The binder covered a mostly helical surface of ribosome-binding factor A from Candidatus Berkelbacteria. One side offered an acidic stretch running through a short proline-containing loop, and the other offered aliphatic and aromatic side chains bordered by basic ones. The binder was an antibody Fv. All structures and binding effects described here were computed, and none was measured.

Target sequence: MSHRQEKLSALFKKEISILIQETIPEEMGIVTLTELELTANIKEAKVYISLLDKSKEKEALKILNANSKGFQYFLGRKFRMKFTPKLIFLIDHGLDNIEKIDKILRKVSKK

Starting design: VH: QVQLQQPGTDLVKPGASVKLSCKASGYDITYKFLHWVKQRPGQGLEWIGNIFPYNGKTNQNEKFKNKATLTVDKSSSTAYMHLSSLTSEDSAVYYCAILRLLTLYWGQGTTLTVSS VL: DIVMTQSQKFMSTSVGDRVSVTCKASQNIGKRLAWYQQKPGQSPKALIYSASDRQSGVPDRFTGSGSGTDFTLTISDVQSEDLTEYFCEQNYRRQRTFGGGTKLEIK

Structure prediction before any mutation:
Amino acid sequence: MSHRQEKLSALFKKEISILIQETIPEEMGIVTLTELELTANIKEAKVYISLLDKSKEKEALKILNANSKGFQYFLGRKFRMKFTPKLIFLIDHGLDNIEKIDKILRKVSKK
Amino acid sequence: QVQLQQPGTDLVKPGASVKLSCKASGYDITYKFLHWVKQRPGQGLEWIGNIFPYNGKTNQNEKFKNKATLTVDKSSSTAYMHLSSLTSEDSAVYYCAILRLLTLYWGQGTTLTVSS
Amino acid sequence: DIVMTQSQKFMSTSVGDRVSVTCKASQNIGKRLAWYQQKPGQSPKALIYSASDRQSGVPDRFTGSGSGTDFTLTISDVQSEDLTEYFCEQNYRRQRTFGGGTKLEIK
């Protein structure tokens, strides 16, 4: 990731986190932006989220992706961008995988 | 462009009920909170509550719990606020608003007058 | 409830002056504060979000500052159209609350 893309990613993470907080209904529980991945051509931004209540993941994605054009418009206006990346919200399964790997490594080290 | 259309005025008698409307145009309200705010003449703004049209769920200021009921008709993109048991204290301008660009974007307001 | 206090209901100023409107929150709200302008007979118009970020289309003469409990809207080089009313709003909690308003008047 270039220095330009790193700066843009950090700015997007900050603003998108606020947008998520303002958009998500209370019954979804805590929704956290965990990672943002810009494509090399900066046409798309994959926004990974994690939910405390895993049963709400599908519904939260539906709400956030339905708002993605509005978020894109906000970011373009705020940062005065000629072309603003399209936002795609996805579930971040990385924390769950880290816990599984850690348990496996602990078992292997005892053997 | 985005517009929140509200009737300009309504005159009602004490003890009656009224149903105020807010029609959104140029904007899909389904997955956005729609807010209602009261402004009495010469006074500040008072948040009444909001509604999430996708599931019809509301968050409401306890002060208005027994005064205001919020609903939405998704097919017509119209939000409603029903005010019951009207008194002179209910005379105010009532705004609907949506969150745009991290701030509220306001309708033109309905001036409600409760007069005997 | 989070109480938002604008201690001055009226302020006198002149075109070309610099004026500051204050707003105090009853608890720490971080930067979760917006400023609105309301002209007579009109609905509120957003000026500032997140305490200091200017809304799209708002002139540079409007600046917001502060965090926590003490917030300021500053208008530099006041214009005749700025002689109207200003409200702060917290969005730290879902129950939004507003300051009582400050009306700028000609001196």
């Amino acid at each position: 990731m270039s220095h330009r893309q790193e700066k843009l990613s950090a700015l997007f993470k900050k603003e998108i986190s606020i947008l998520i907080q303002e958009t998500i209904p209370e019954e979804m529980g805590i929704v956290t932006l965990t990672e943002l991945e810009l494509t090399a051509n900066i046409k798309e931004a994959k926004v990974y989220i994690s939910l405390l209540d895993k049963s709400k993941e599908k519904e939260a994605l539906k709400i956030l992706n339905a708002n993605s054009k509005g978020f894109q418009y906000f970011l373009g206006r705020k940062f005065r961008m000629k072309f603003t990346p399209k936002l795609i919200f996805l579930i971040d399964h990385g924390l769950d995988n880290i816990e599984k790997i850690d348990k496996i490594l602990r078992k292997v080290s005892k053997k | 462009q985005v517009q929140l259309q509200q009737p300009g005025t309504d005159l009602v008698k004490p003890g009656a009920s009224v149903k105020l409307s807010c029609k959104a145009s140029g904007y899909d309200i389904t997955y956005k909170f729609l807010h209602w705010v009261k402004q009495r003449p010469g006074q500040g703004l008072e948040w009444i509550g909001n509604i999430f049209p996708y599931n019809g769920k509301t968050n409401q200021n306890e002060k208005f719990k027994n005064k205001a009921t919020l609903t939405v008709d998704k097919s017509s993109s119209t939000a409603y606020m029903h005010l019951s048991s009207l008194t002179s204290e209910d005379s105010a301008v009532y705004y609907c608003a949506i969150l745009r660009l991290l701030t509220l974007y306001w309708g033109q307001g309905t001036t409600l007058t409760v007069s005997s | 409830d989070i109480v938002m206090t604008q201690s001055q209901k009226f302020m006198s100023t002149s075109v070309g002056d610099r004026v500051s409107v204050t707003c105090k929150a009853s608890q720490n709200i971080g930067k979760r504060l917006a400023w609105y302008q309301q002209k007579p007979g009109q609905s509120p118009k957003a000026l500032i979000y997140s305490a200091s970020d200017r809304q799209s289309g708002v002139p540079d003469r409007f600046t917001g500052s502060g965090s926590g409990t003490d917030f300021t809207l500053t208008i530099s080089d006041v214009q005749s159209e700025d002689l109207t009313e200003y409200f702060c709003e917290q969005n730290y909690r879902r129950q939004r609350t507003f300051g009582g308003g400050t009306k700028l008047e000609i001196k």

The prefixes H: and L: mark the binder's heavy and light chains, and unprefixed residues belong to the target. Numbering runs sequentially along each chain, without an antibody numbering scheme. Each mutant was built on and compared with the best design so far, and only predicted improvements were carried forward.

## Mutant 1: H:Tyr31Glu/H:Phe52Met

H:Tyr31, in CDR-H1, lay against Lys62, Ile63 and Ala66 and hydrogen-bonded to Asn67 through the backbone. H:Phe52, in CDR-H2, touched Pro25 and Ile63. Replacing both shifted predicted binding very unfavorably. No reliable placement emerged, perhaps because both rings covering Ile63 were gone.

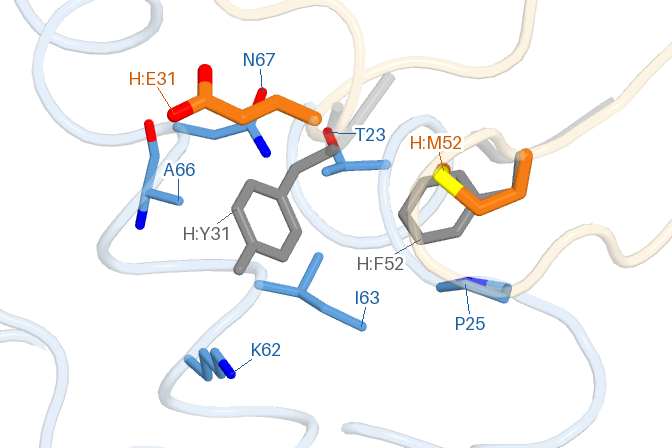
H:Tyr31Glu/H:Phe52Met laid onto the earlier pose near Pro25, Lys62, Ile63 and Ala66, with old side chains gray, new ones orange and target residues blue. The close-ups each come from a single predicted structure, whose polar contacts are dashed; the text follows the consensus of the predictions, so the two can differ.

## Mutant 2: L:Asp53Glu/L:Ser56His

In CDR-L2, L:Asp53 formed a salt bridge with Lys78 but sat near the like-charged Glu15, while L:Ser56 hydrogen-bonded to Arg77. The sequence containing both substitutions was predicted to bind about as tightly as before. L:Glu53 kept the bridge without the close approach to Glu15, and L:His56 both bonded to and rested against Arg77. Preserving the same polar partners probably explained the similar result.

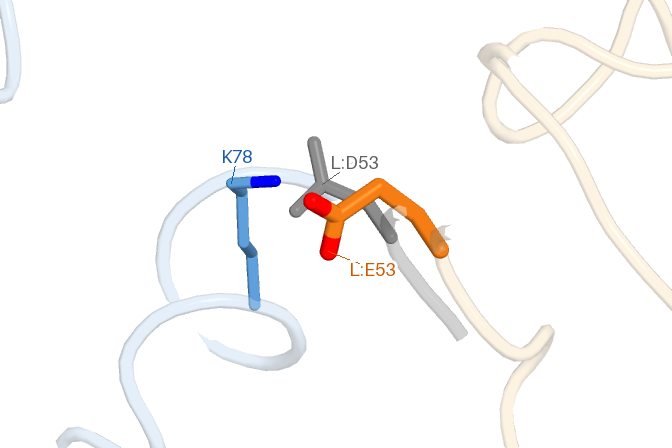
L:Asp53Glu beside Lys78.

## Mutant 3: H:Tyr31Leu

Leucine alone replaced the tyrosine that covered Lys62, Ile63 and Ala66. Compared with the best design so far, it was predicted to reduce affinity sharply. The complex could not be modelled with confidence. Hydrophobicity alone seemed insufficient here, since a branched side chain lacks a ring's broad, flat face.

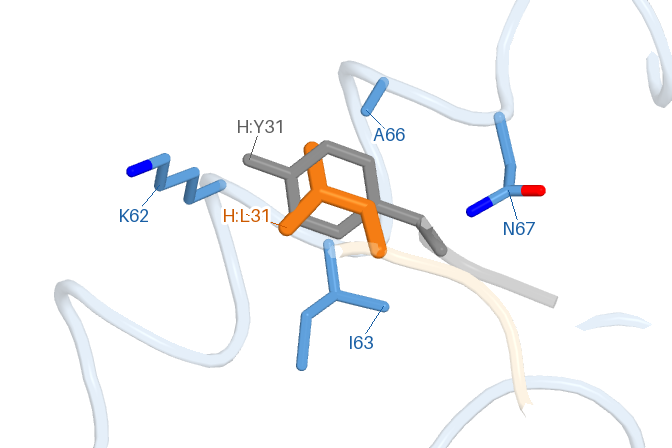
H:Tyr31Leu with Lys62, Ile63, Ala66 and Asn67.

## Mutant 4: H:Leu99Gly/H:Leu102Lys

In CDR-H3, H:Leu99 touched Glu22, and H:Leu102 nestled among Ile18, Leu19, Glu22 and Phe74. The model indicated that this pair greatly weakened the interface. The binding geometry became uncertain. Lysine would bring charge into a largely nonpolar site and glycine could loosen the loop, but their effects were not separated.

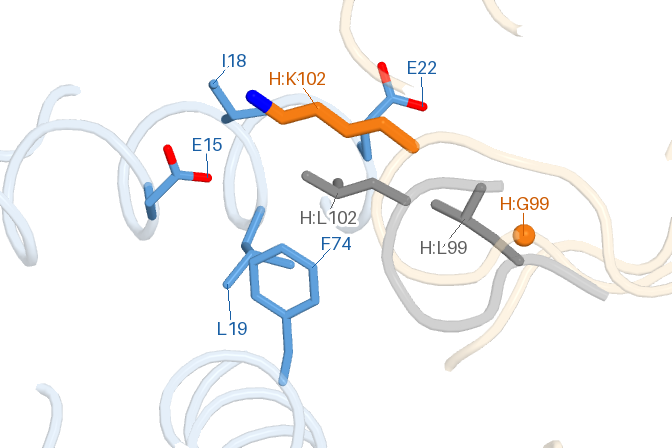
H:Leu99Gly/H:Leu102Lys laid onto the earlier pose near Ile18, Leu19, Glu22 and Phe74.

## Mutant 5: H:Phe33Val

H:Phe33, in CDR-H1, rested on Pro25 in the target's loop. Valine, placed in the best design so far, shifted predicted binding strongly for the worse. No dependable arrangement was found. Proline pairs well with aromatic faces, and valine was probably too short to substitute.

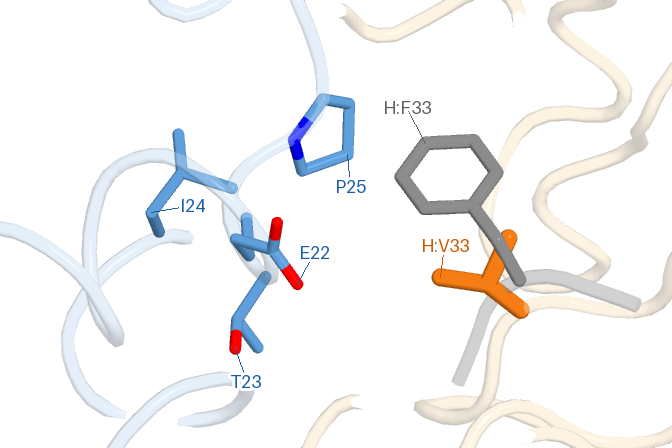
H:Phe33Val beside Thr23, Ile24 and Pro25.

## Mutant 6: L:Arg94Lys/L:Gln95Arg

In CDR-L3, L:Arg94 hydrogen-bonded to the Ile24 backbone and lay along Glu26, forming a salt bridge with it. L:Gln95 had no persistent target partner. The sequence containing both substitutions bound more tightly in the prediction and became the best design so far. L:Lys94 kept the backbone bond and packing but lost the bridge, L:Arg95 stayed unengaged, and H:Leu101 gained contact with Gly70. These changes did not clearly explain the gain.

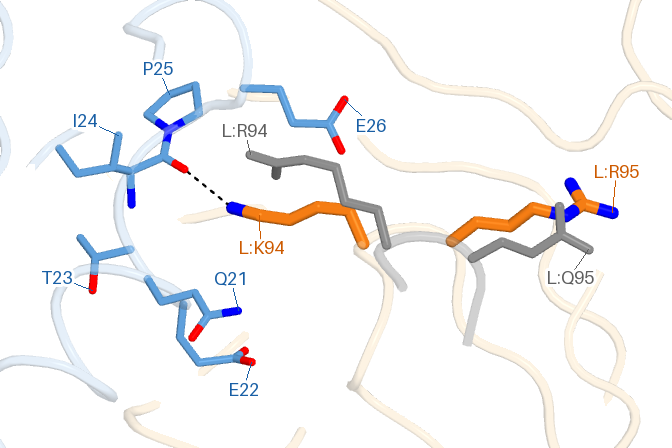
L:Arg94Lys/L:Gln95Arg near Ile24, Pro25 and Glu26.

## Mutant 7: H:Tyr54Lys/L:Arg96His

H:Tyr54, in CDR-H2, leaned on Glu59 and Lys62, and L:Arg96, in CDR-L3, formed a salt bridge with Glu22. The two substitutions were predicted to reduce affinity greatly. H:Lys54 only grazed Glu59, L:His96 made no lasting contact, and H:Leu101 traded Gly70 for Tyr73. Losing the ring's packing, the bridge or both could have been responsible.

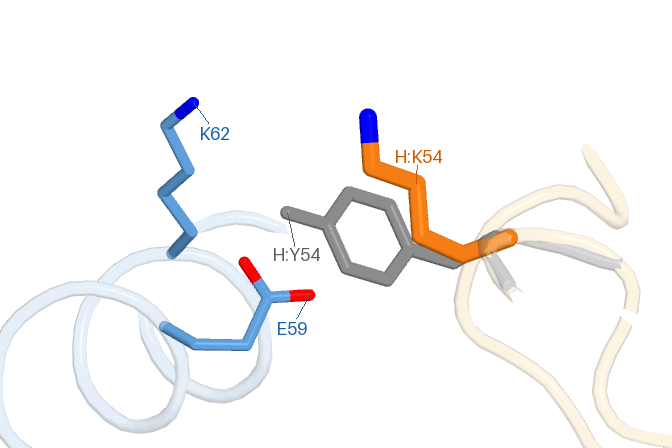
H:Tyr54Lys with Glu59 and Lys62.

## Mutant 8: L:Arg96Tyr

Tyrosine replaced the arginine paired with Glu22. According to the model, the interface remained about as strong. L:Tyr96 merely brushed Glu22, while L:Tyr49 regained a hydrogen bond to Lys78. The salt bridge thus appeared dispensable, which cast suspicion on H:Tyr54Lys in mutant 7, although histidine was never tested alone.

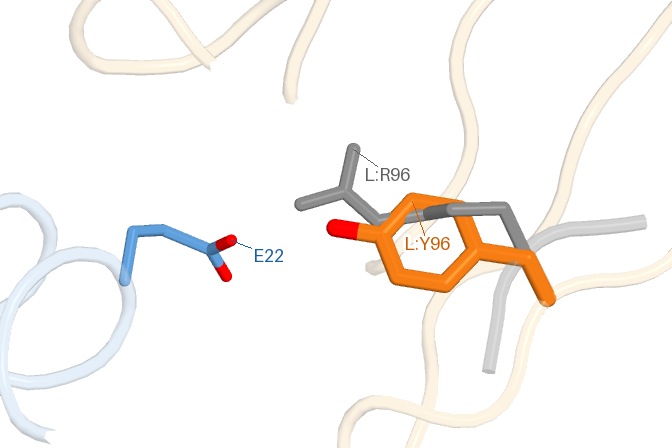
L:Arg96Tyr beside Glu22.

## Mutant 9: H:Arg100Trp

H:Arg100, in CDR-H3, made no consistent contact with the target. Tryptophan shifted predicted binding favorably and was carried forward. It made no consistent contact either, so direct interactions did not explain the gain. An effect on the loop's shape or charge was possible.

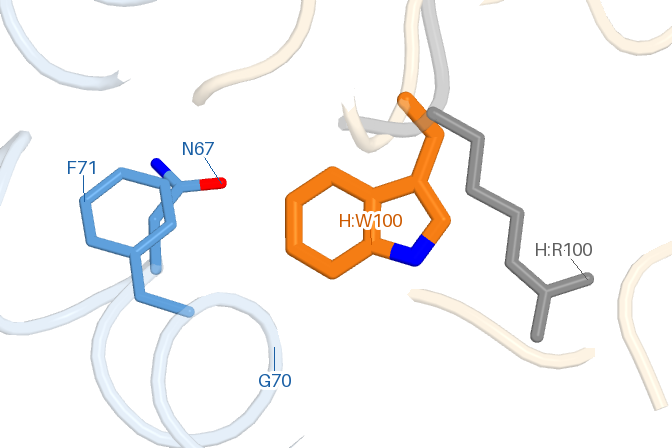
H:Arg100Trp with Asn67, Gly70 and Phe71.

## Mutant 10: L:Gly30Glu

L:Gly30, in CDR-L1, had no regular partner on the target. The sequence containing glutamate was predicted to bind with essentially unchanged tightness. The new side chain also stayed clear, probably leaving its charge too distant to matter.

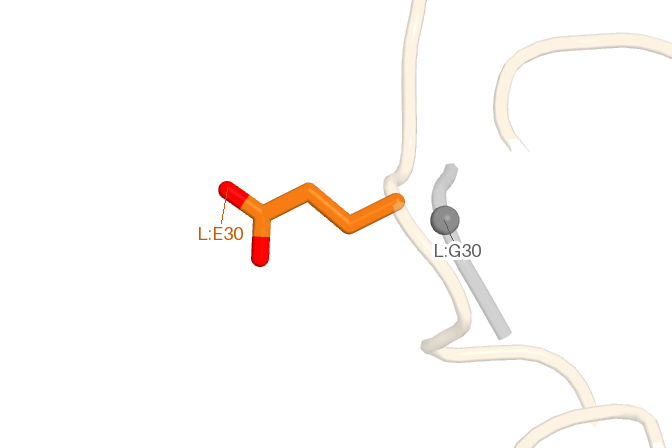
L:Gly30Glu, with no target residue near enough to be drawn.

## Mutant 11: H:Asn55Thr/L:Tyr49Ile

H:Asn55, in CDR-H2, hydrogen-bonded to Glu27, and the framework residue L:Tyr49 touched Phe74. The pair was predicted to enhance affinity and joined the best design so far. H:Thr55 kept the bond and added packing against Glu27, while L:Ile49 maintained contact with Phe74. H:Tyr54 gained Ile63 but lost a hydrogen bond to Glu59. Closer packing may have helped, though neither substitution was isolated.

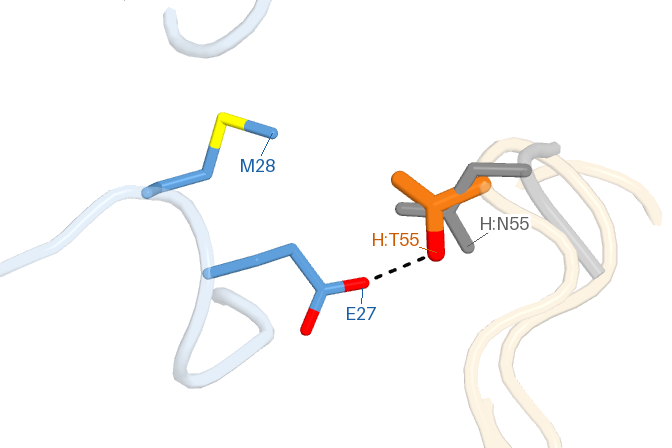
H:Asn55Thr near Glu27 and Met28.

## Mutant 12: H:Tyr31Phe/H:Phe52Leu

H:Tyr31 covered Lys62, Ile63 and Ala66, and H:Phe52 spanned Pro25 and Ile63. Modelling indicated that these substitutions weakened the interface. H:Phe31 retained all the tyrosine's contacts, including the backbone bond to Asn67, whereas H:Leu52 reached only Pro25. H:Thr55 also lost its packing against Glu27, though L:Lys94 picked up Glu26. Leucine's shorter reach was the likelier cause.

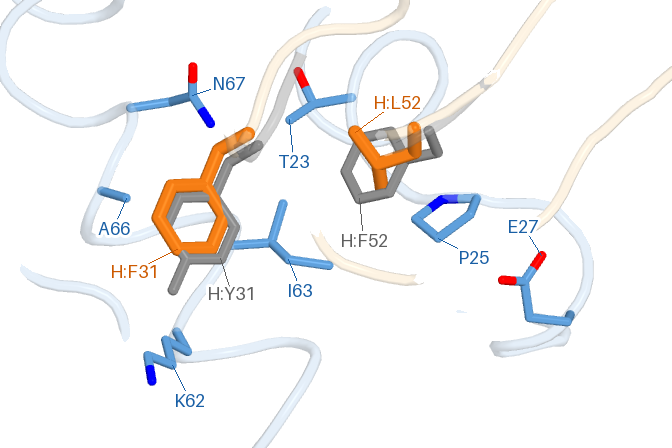
H:Tyr31Phe/H:Phe52Leu with Pro25, Lys62, Ile63, Ala66 and Asn67.

## Mutant 13: H:Leu99Asn/H:Leu101Phe

H:Leu99 touched Glu22, and H:Leu101 lay against Gly70, Phe71 and Phe74. Together, the substitutions left predicted binding about where it was. H:Asn99 hydrogen-bonded to the side chain and backbone of Glu22, and H:Phe101 added Leu19 to the leucine's partners. The new bonds may only have repaid the cost of removing water from polar groups.

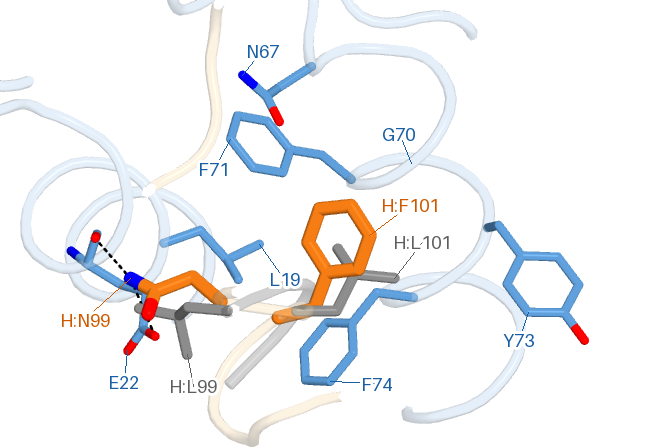
H:Leu99Asn/H:Leu101Phe with Leu19, Glu22, Gly70, Phe71 and Phe74.

## Mutant 14: H:Asn59Asp/H:Leu101Ser

H:Asn59, in CDR-H2, just grazed Glu26, while H:Leu101 covered Gly70, Phe71 and Phe74. The sequence containing both substitutions had similar predicted tightness. H:Asp59 made no lasting contact, and H:Ser101 hydrogen-bonded to the Gly70 backbone while still touching Phe74. H:Tyr54 exchanged Ile63 packing for a bond to Glu59, and L:Arg32 settled against Glu22. These new interactions may have offset the lost nonpolar surface.

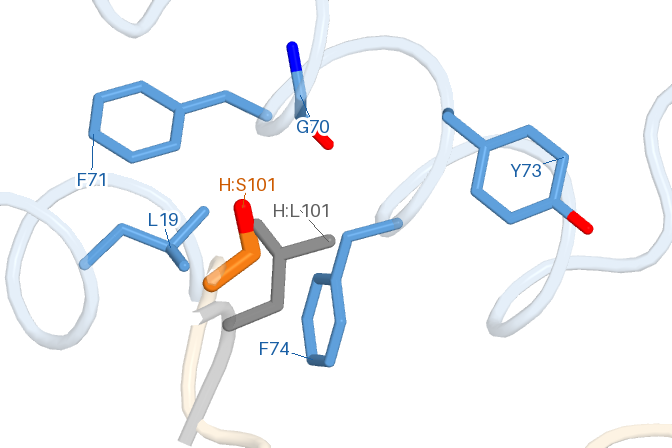
H:Leu101Ser with Gly70, Phe71 and Phe74.

## Mutant 15: H:Tyr31Glu

Glutamate, this time alone, replaced the ring over Lys62, Ile63 and Ala66. It was predicted to reduce affinity severely. H:Glu31 touched only Ala66, without the Asn67 bond or a salt bridge to Lys62. H:Tyr54 lost Ile63, though L:Lys94 gained Glu26. As with leucine, the missing aromatic face was the probable cause.

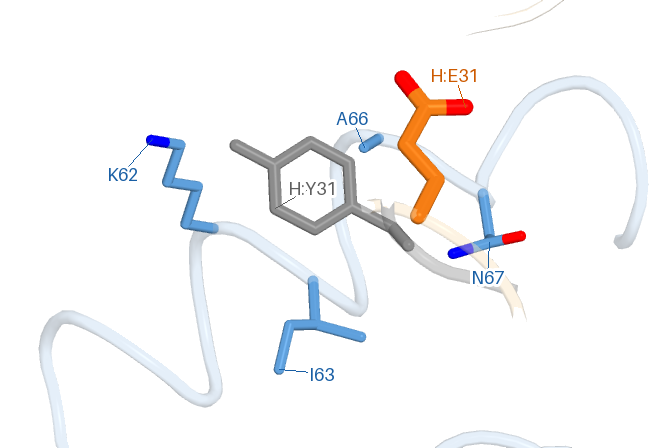
H:Tyr31Glu with Lys62, Ile63, Ala66 and Asn67.

## Mutant 16: H:Phe52Ile/H:Leu101Met

H:Phe52 linked Pro25 and Ile63, and H:Leu101 met Gly70, Phe71 and Phe74. The model gave this pair a weaker interface. H:Met101 preserved the leucine's contacts, but H:Ile52 lost Ile63. New contacts from H:Trp100 to Tyr73 and L:Lys94 to Glu26 did not compensate. The resemblance to mutant 12 again implicated the loss of the H:Phe52 ring.

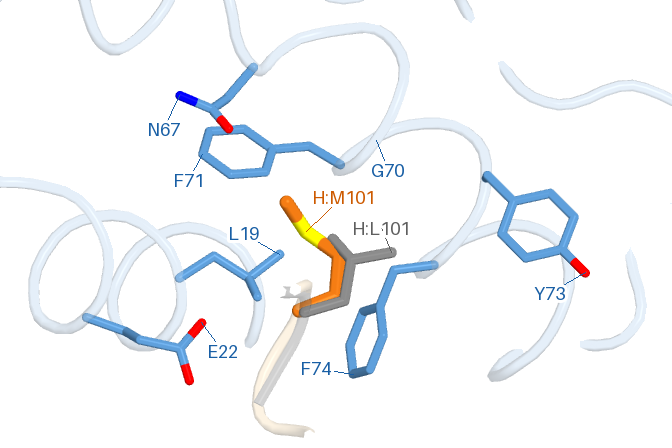
H:Leu101Met with Gly70, Phe71 and Phe74.

## Mutant 17: L:Lys94Arg

This substitution restored the original arginine where L:Lys94 hydrogen-bonded to the Ile24 backbone. Predicted binding stayed about where it was. L:Arg94 bonded to the backbones of Gln21 and Ile24 and lay against Pro25 and Glu26. Either basic residue seemed adequate, hinting that L:Gln95Arg mattered in mutant 6, although the surrounding design had since changed.

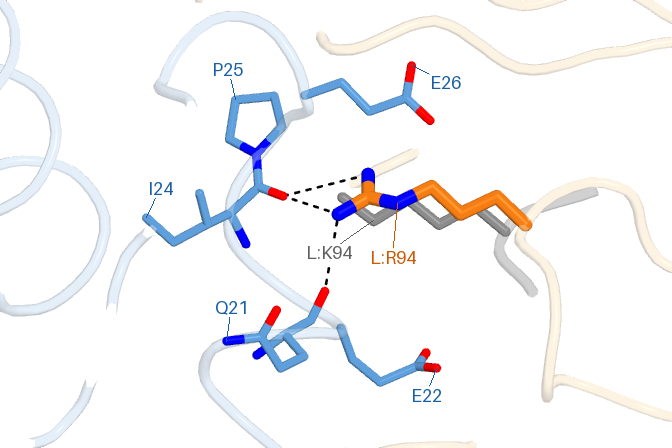
L:Lys94Arg with Gln21, Ile24, Pro25 and Glu26.

## The final design and the target's preferences

The best design overall was mutant 11, which carried H:Asn55Thr/H:Arg100Trp/L:Tyr49Ile/L:Arg94Lys/L:Gln95Arg. It was predicted to bind far better than the starting design, with a confidently modelled interface.

Final design: VH: QVQLQQPGTDLVKPGASVKLSCKASGYDITYKFLHWVKQRPGQGLEWIGNIFPYTGKTNQNEKFKNKATLTVDKSSSTAYMHLSSLTSEDSAVYYCAILWLLTLYWGQGTTLTVSS VL: DIVMTQSQKFMSTSVGDRVSVTCKASQNIGKRLAWYQQKPGQSPKALIISASDRQSGVPDRFTGSGSGTDFTLTISDVQSEDLTEYFCEQNYRKRRTFGGGTKLEIK

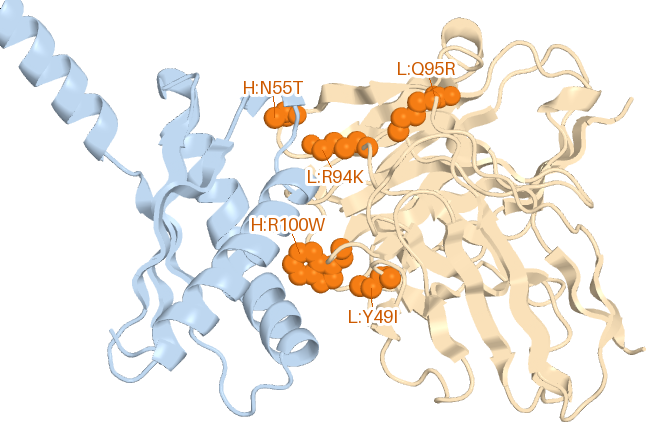
The whole final complex, with the target pale blue, the binder pale orange and side chains that differ from the start as orange spheres.

Above all, the predictions favored aromatic cover for Pro25 and the helix bearing Ile63. That meant tyrosine, or possibly phenylalanine, at H:31, phenylalanine at H:33 and H:52, and probably tyrosine at H:54. They also supported keeping leucine at H:102 against Ile18, Leu19 and Phe74, although it was changed only in a pair.

Around this core, the favored design had threonine at H:55 bonding to Glu27, isoleucine at L:49 against Phe74, an acid at L:53 for Lys78, and lysine or arginine at L:94 for the Ile24 backbone. H:Trp100 and L:Arg95 belonged to predicted gains despite lacking steady contacts. H:101 tolerated varied side chains, L:30 accepted glutamate, and L:96 did not need its salt bridge.

The predictions argued against trading the heavy-chain rings for aliphatic or charged side chains, and against combining glycine at H:99 with lysine at H:102. Extra contacts at the tolerant positions did not in themselves bring better predicted binding.